A tyrosine on a loop marks one end of the site considered here, on the anti-sigma factor antagonist of Nonomuraea terrae. Beyond it lies a mostly helical surface of small and hydrophobic residues, bordered by basic side chains. The binder is a 77-residue minibinder that meets this surface with its first two helices. All structures and changes in binding described here are computed, not measured.

Target sequence: MCQIRPSRSEWGAWGMDKHDQPQSLQFATHSAAWGAVLALRGSLDYETSARLGVALERMLGQHDLSTVVLDLSELEFCDSSGIGALAMAWKRMRRDGRHLALAGAHGLCGRALQRTGLHQVFAQYPTLAEADAALSARR

Starting binder: MREPLLFFLKFFRESPPSEKKILFNILYEFVKEQFPDRIREIAEEYREKAQSPDADPETIAALFDELYDIARRYLDQ

Co-folded model of the target and the binder:
């Protein structure tokens, strides 16, 4: 049973400091037996892409994690800067000997991952629940 | 726009040969989205060459450097 879906109260910016939703980006983190989830909501674009690296760094600094799943199911917008941020996260995790997987990639982000070939370097799952099931079975 | 270009260059040059094609494709998508038609047309020509099954990493690196330089010079105007 998947217990790692973030609730509304767990998103990083209550009240959404700004109402410019396509350009806002929020994070939620959850622990799992196999590692952790970093969930993204909103827009991963030129204005927000650097924040992915900061959020990931903060989560890794608090825990010794071998596997992270990026949950993209609530990501509403992703441009080429966003794809670049995902690539940088992948290279950082790989450099550190850690595994980075994606769950719930869809829409613009899913299409851009495919056009660039970046989808081939991630383990991908259609949903976070499927990622959790798969990663839990390997433990 | 200069910060993303510098970022892409740094990570491209630090990457092993097996990753060069993916990183070139990311630069191409950035140029296609952010630059005028003249620059996009050049980027498309380079993408076609980089997507060839026969393109080796040295060829992809040369195409990357050329596309990066064209984009940077446009921003310097």
């Amino acid at each position: 049973m998947c217990q790692i879906r973030p609730s509304r109260s767990e998103w990083g910016a209550w009240g959404m400091d700004k109402h410019d939703q396509p350009q806002s980006l929020q994070f939620a983190t959850h622990s799992a037996a196999w590692g952790a989830v970093l969930a993204l909501r909103g827009s991963l674009d030129y204005e927000t892409s650097a924040r992915l690296g900061v959020a990931l760094e903060r989560m890794l600094g608090q825990h010794d994690l071998s596997t992270v799943v990026l949950d993209l199911s609530e990501l509403e917008f992703c441009d080429s800067s966003g794809i670049g941020a995902l690539a940088m996260a992948w290279k950082r995790m790989r450099r550190d000997g850690r595994h980075l997987a994606l769950a719930g990639a869809h829409g613009l982000c899913g299409r851009a991952l495919q056009r660039t070939g970046l989808h081939q370097v991630f383990a991908q799952y259609p949903t976070l629940a499927e990622a959790d099931a798969a990663l839990s079975a390997r433990r | 726009m200069r910060e993303p270009l510098l970022f892409f260059l740094k990570f491209f040059r630090e990457s092993p040969p097996s990753e060069k094609k993916i990183l070139f494709n990311i630069l191409y998508e950035f140029v296609k989205e952010q630059f005028p038609d003249r620059i996009r047309e050049i980027a498309e020509e380079y993408r076609e060459k980089a997507q060839s099954p026969d393109a080796d990493p040295e060829t992809i690196a040369a195409l990357f450097d050329e596309l990066y330089d064209i984009a940077r010079r446009y921003l310097d105007q």

## Round 1: F30H + K32E

For F30H + K32E, predicted binding is much lower than for the starting design. On binder helix 2, F30 rests against target S80, while K32 lies near the similarly charged target R115. Reversing that charge looks attractive, but the variant cannot be placed reliably, and the effects of the two replacements cannot be separated.

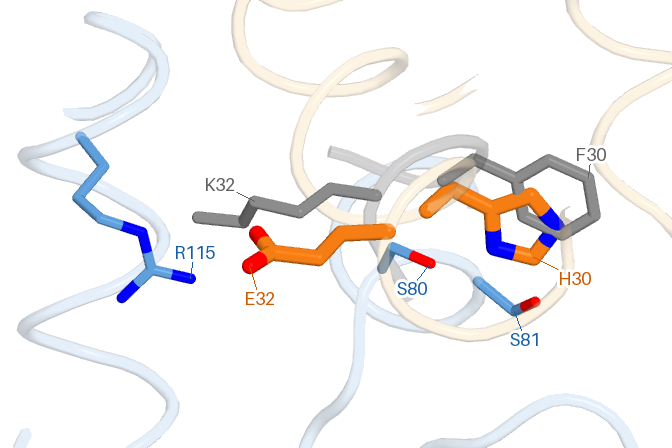
F30H + K32E overlaid on the earlier pose, with old side chains gray, new ones orange, and target S80, S81 and R115 blue. Each close-up shows one of several predicted models, with close polar atoms joined by dashes; only those that persist from model to model count as bonds in the text.

## Round 2: I22P

Compared with the best design so far, I22P produces looser predicted binding. I22, early in binder helix 2, touches target G117 and L118. Proline is shorter and restricts the backbone, so on its own it may fill this space poorly, although its placement is uncertain.

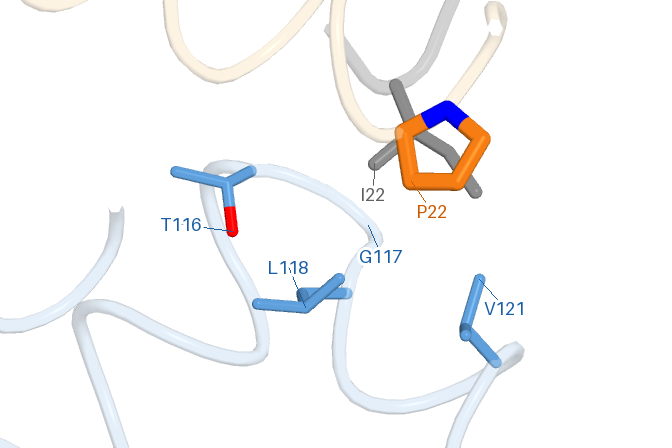
I22P beside target T116, G117, L118 and V121.

## Round 3: E33L

Swapping in E33L is expected to leave a far weaker binder. On binder helix 2, E33 hydrogen-bonds to the side chain and backbone of target S80, despite lying near acidic target D79. Leucine cannot make those bonds and yields no dependable pose, suggesting that they outweigh the repulsion.

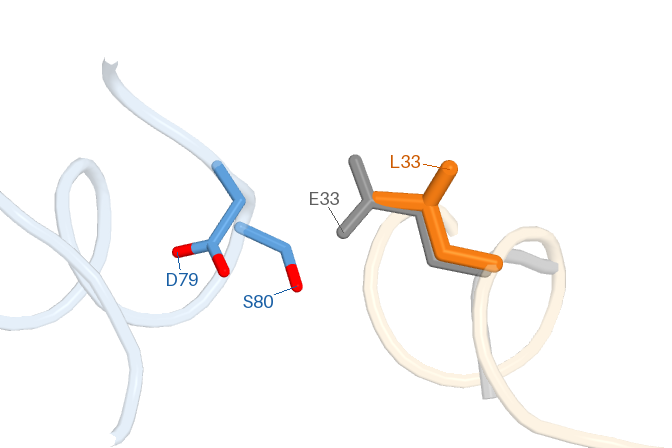
E33L overlaid on the earlier pose, near target D79 and S80.

## Round 4: E19M + F30M + E33D

With E19M + F30M + E33D, predicted binding moves sharply downward. Binder loop residue E19 touches target W90 and forms salt bridges with target K91 and R94, while binder F30 and E33 meet target S80. Methionine cannot keep the bridges, and aspartate may fall short of the serine, but the new contacts are unresolved.

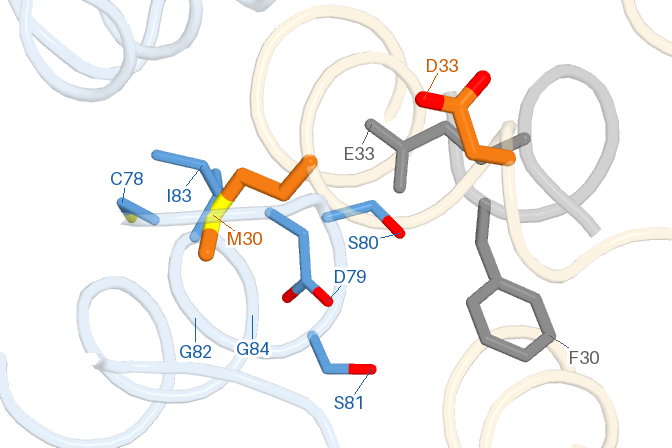
F30M + E33D overlaid on the earlier pose, along target C78 to G84.

## Round 5: E29Q + K32Q + E33D

For E29Q + K32Q + E33D, computed binding is lower. Neutralizing binder K32 removes a like charge near target R115, but neutralizing E29, on the same helix, removes that arginine's salt-bridge partner. Shortening binder E33 may also disturb its bonds to target S80. No trustworthy pose distinguishes these possibilities.

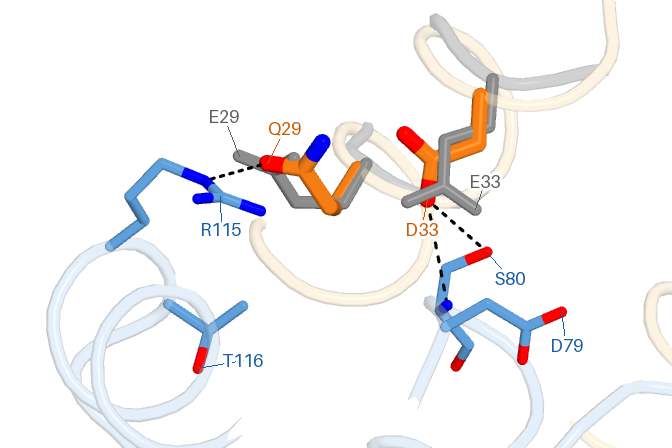
E29Q + E33D near target D79, S80, R115 and T116.

## Round 6: E29V

E29V produces looser modelled binding than the best design so far, which remains the starting sequence. Valine cannot form binder E29's salt bridge with target R115, and its branched side chain suits helices poorly. Either could explain the loss, as the bound arrangement is unclear.

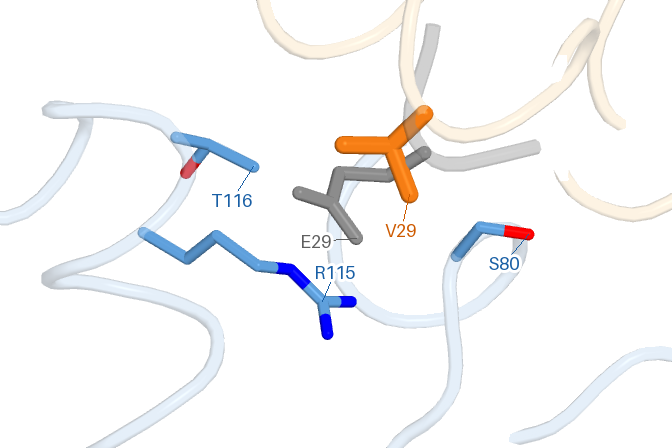
E29V near target S80, R115 and T116.

## Round 7: P4H + F11L

Swapping in P4H + F11L is predicted to make a much stronger binder, and both helix 1 replacements are carried forward. Binder P4 only leans against target Y46, whereas H4 also hydrogen-bonds to its backbone. Binder L11 keeps the phenylalanine's contacts with target M88 and K91.

Elsewhere, binder F7 gains contact with target G84. Binder F30 now lies against target Y46 and exchanges its packing at target S80 for a hydrogen bond from its own backbone. The interface appears to resettle, although neither replacement can be credited alone.

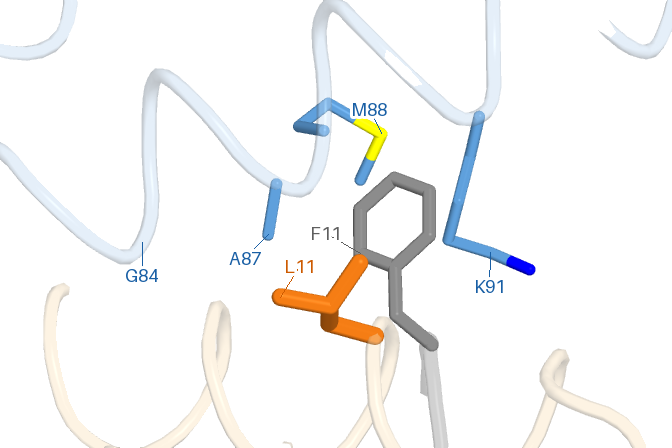
F11L beside target G84, A87, M88 and K91.

## Round 8: M1R + N25D

M1R + N25D sends predicted binding steeply downward from this new best design. The binder's terminal M1 touches target Y46 and bonds to it through its own backbone, while N25, on binder helix 2, hydrogen-bonds to the backbone of target T116. Aspartate lacks asparagine's donor group, a plausible cost, but the variant has no reliable placement and the arginine may contribute.

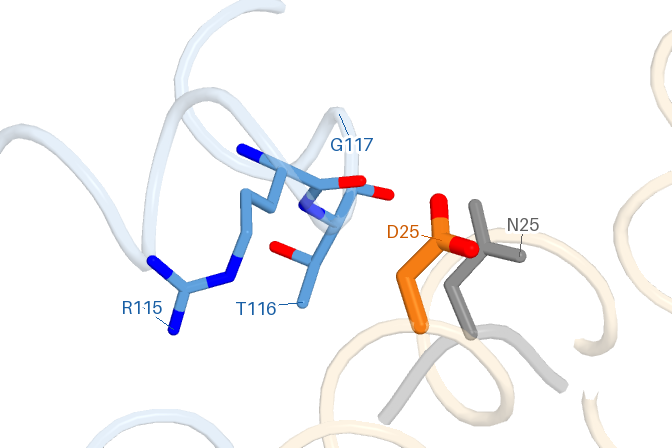
N25D overlaid on the earlier pose, near target R115, T116 and G117.

## Round 9: F8K + I26T + E29M

For F8K + I26T + E29M, predicted binding is much lower. F8, on binder helix 1, only grazes target S80, S81 and G84. On helix 2, binder I26 sits against target I83, G84 and T116, and binder E29 pairs with target R115. The new geometry is uncertain, but adding polarity at the centre while removing a salt bridge is probably unfavorable.

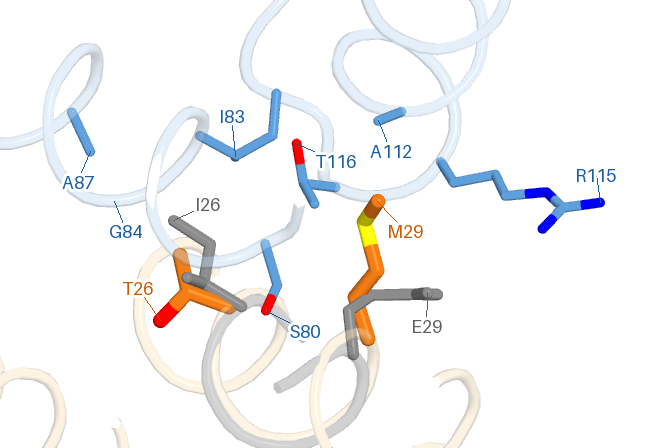
I26T + E29M near target I83, G84, R115 and T116.

## Round 10: Q34A

Relative to the best design so far, Q34A produces looser computed binding. Q34, on binder helix 2, lies against target Y46, whereas alanine makes no lasting contact. The backbone bond from binder F30 to target S80 also disappears, suggesting that the longer side chain helps seat this end of the helix.

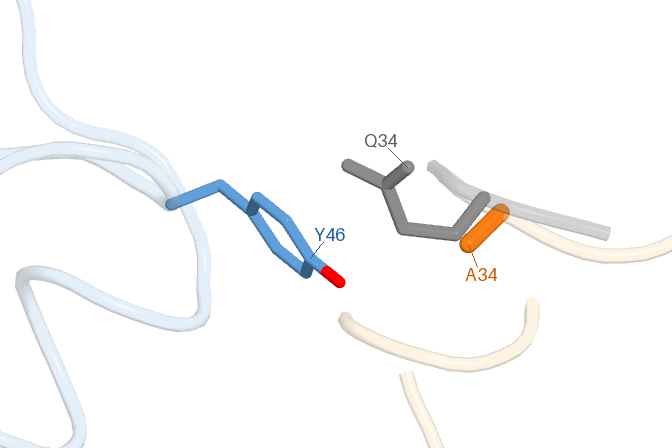
Q34A beside target Y46.

## Round 11: M1G

Swapping in M1G is expected to leave a weaker binder. Glycine retains the backbone hydrogen bond to target Y46 but loses methionine's packing against it. That loss, perhaps with a more mobile terminus, may account for the decline.

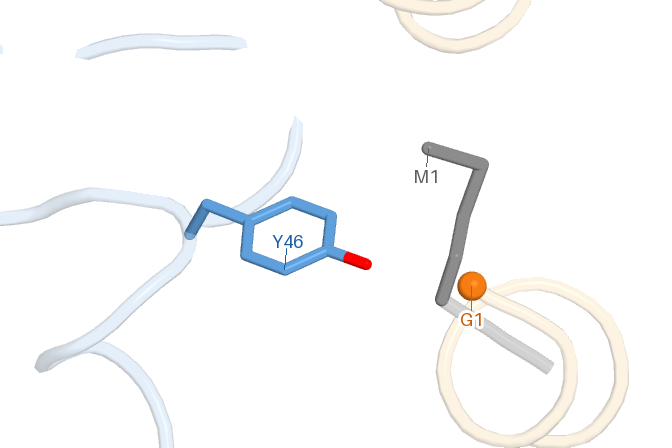
M1G beside target Y46.

## Round 12: Q34M

With Q34M, the predicted direction of binding is sharply downward. Methionine touches target Y46 as glutamine does, although binder E29 loses its packing against target R115. These contacts do not explain so large a drop.

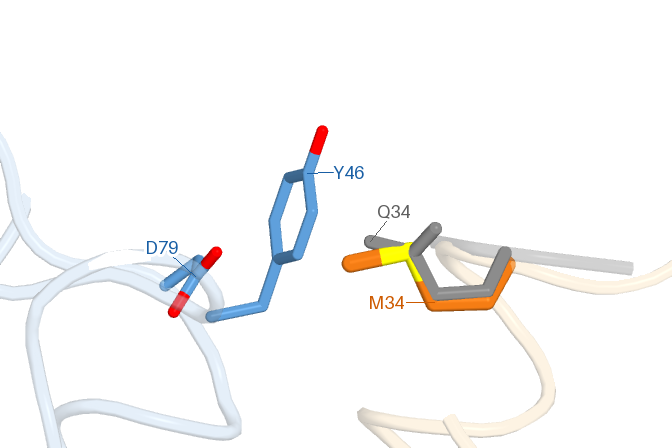
Q34M near target Y46 and D79.

## Round 13: F7Q

For F7Q, predicted binding is higher, and the replacement is kept alongside P4H + F11L. On binder helix 1, F7 contacts target G84 and M88, whereas glutamine touches only the methionine. A slimmer, polar side chain may fit more comfortably, but the contacts alone do not account for the gain.

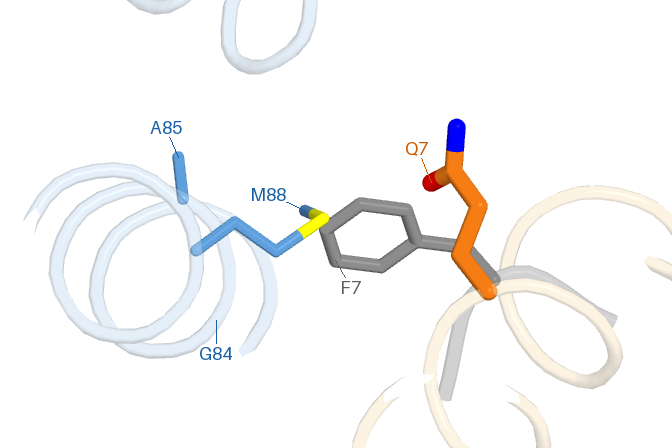
F7Q beside target G84, A85 and M88.

## Round 14: M1Y + S15T

M1Y + S15T produces much looser modelled binding than the best design so far. Tyrosine adds packing to the terminal backbone bond with target Y46, and binder loop residue T15 preserves serine's hydrogen bond to target K91. However, binder F30 loses both its contact with target Y46 and its backbone bond to target S80, so a local gain may be unsettling helix 2.

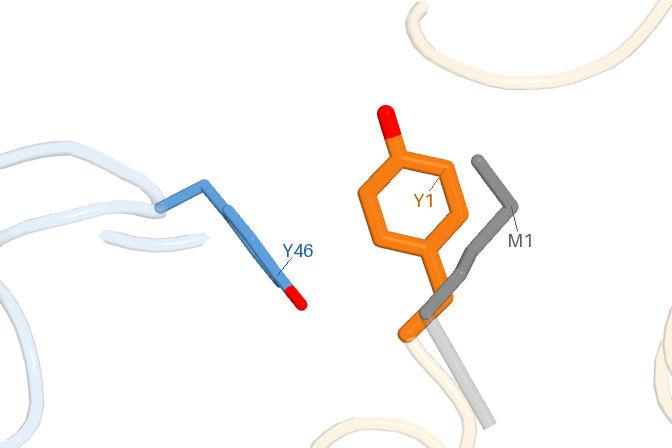
M1Y beside target Y46.

## Round 15: I22P + L23F + Q34R

Swapping in I22P + L23F + Q34R is predicted to give a stronger binder, and all three helix 2 replacements are kept. Binder P22 retains contact with target G117 and L118 and adds V121. Binder F23 reaches target W90 and L118, where leucine has no persistent contact, and binder R34 maintains packing against target Y46.

Binder H4, E19 and I26 gain contacts with target S81, V121 and L118, respectively. Meanwhile, binder S15 loses its bond to target K91, and binder I26 leaves target T116. Since I22P alone is unfavorable in round 2, proline may depend on its new surroundings, or the other replacements may outweigh its cost.

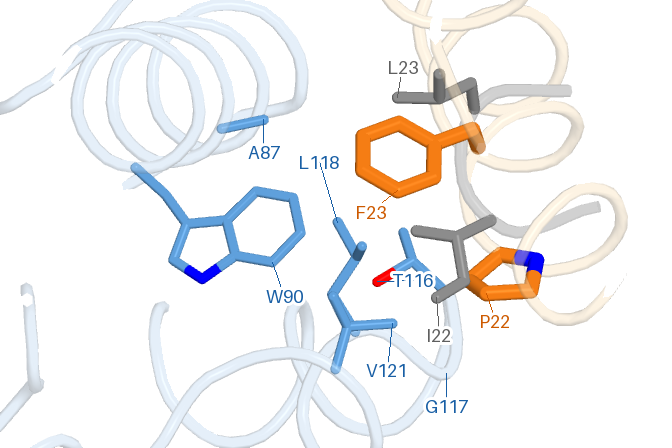
I22P + L23F near target W90, G117, L118 and V121.

## Round 16: H4S + K21S + E33H

H4S + K21S + E33H takes predicted binding steeply downward. Binder H4 contacts target Y46 and S81, whereas K21, on binder helix 2, merely brushes target T116. Disrupting the bonds from binder E33 to target S80 would echo round 3, but the pose is undetermined and the serines may share responsibility.

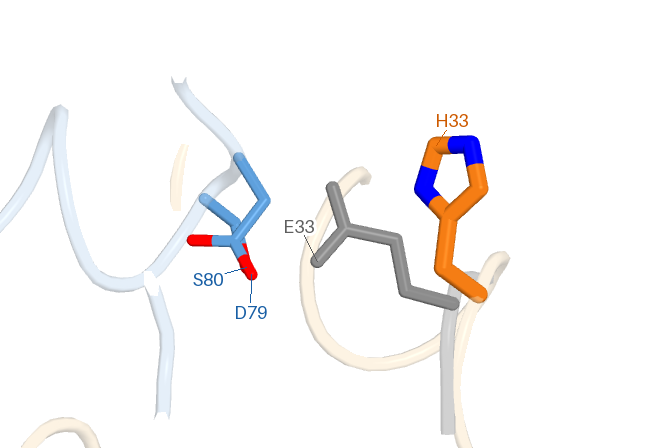
E33H overlaid on the earlier pose, near target D79 and S80.

## What the target wants from a binder

The best design overall comes from round 15. It carries P4H + F7Q + F11L + I22P + L23F + Q34R, has a confidently modelled interface, and is predicted to bind far better than the start.

Final binder: MREHLLQFLKLFRESPPSEKKPFFNILYEFVKERFPDRIREIAEEYREKAQSPDADPETIAALFDELYDIARRYLDQ

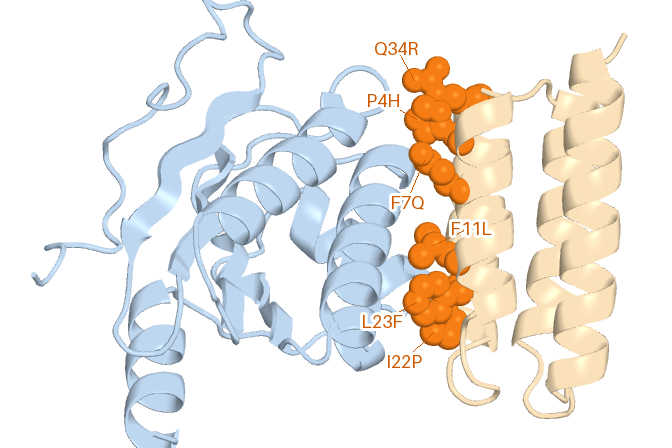
The final complex, with the target pale blue, the binder pale orange, and side chains that differ from the start as orange spheres.

The predictions favor surrounding target Y46 with binder M1, H4, F30 and a long polar side chain at position 34. Over target M88, they favor glutamine at binder position 7 and accommodate leucine at 11. Nonpolar binder P22, F23 and I26 together cover the patch formed by target I83, W90, L118 and V121, although their separate contributions are unresolved.

The favored polar contacts come from binder E33, which hydrogen-bonds to target S80, and binder E29, which pairs with target R115. With support only from combined replacements, the predictions also favor keeping binder E19 opposite target R94 and binder N25 at the backbone of target T116. They argue against trading the binder's glutamates at 29 and 33 for hydrophobic residues, trimming position 1 to glycine, placing alanine or methionine at 34, and introducing proline at 22 on its own.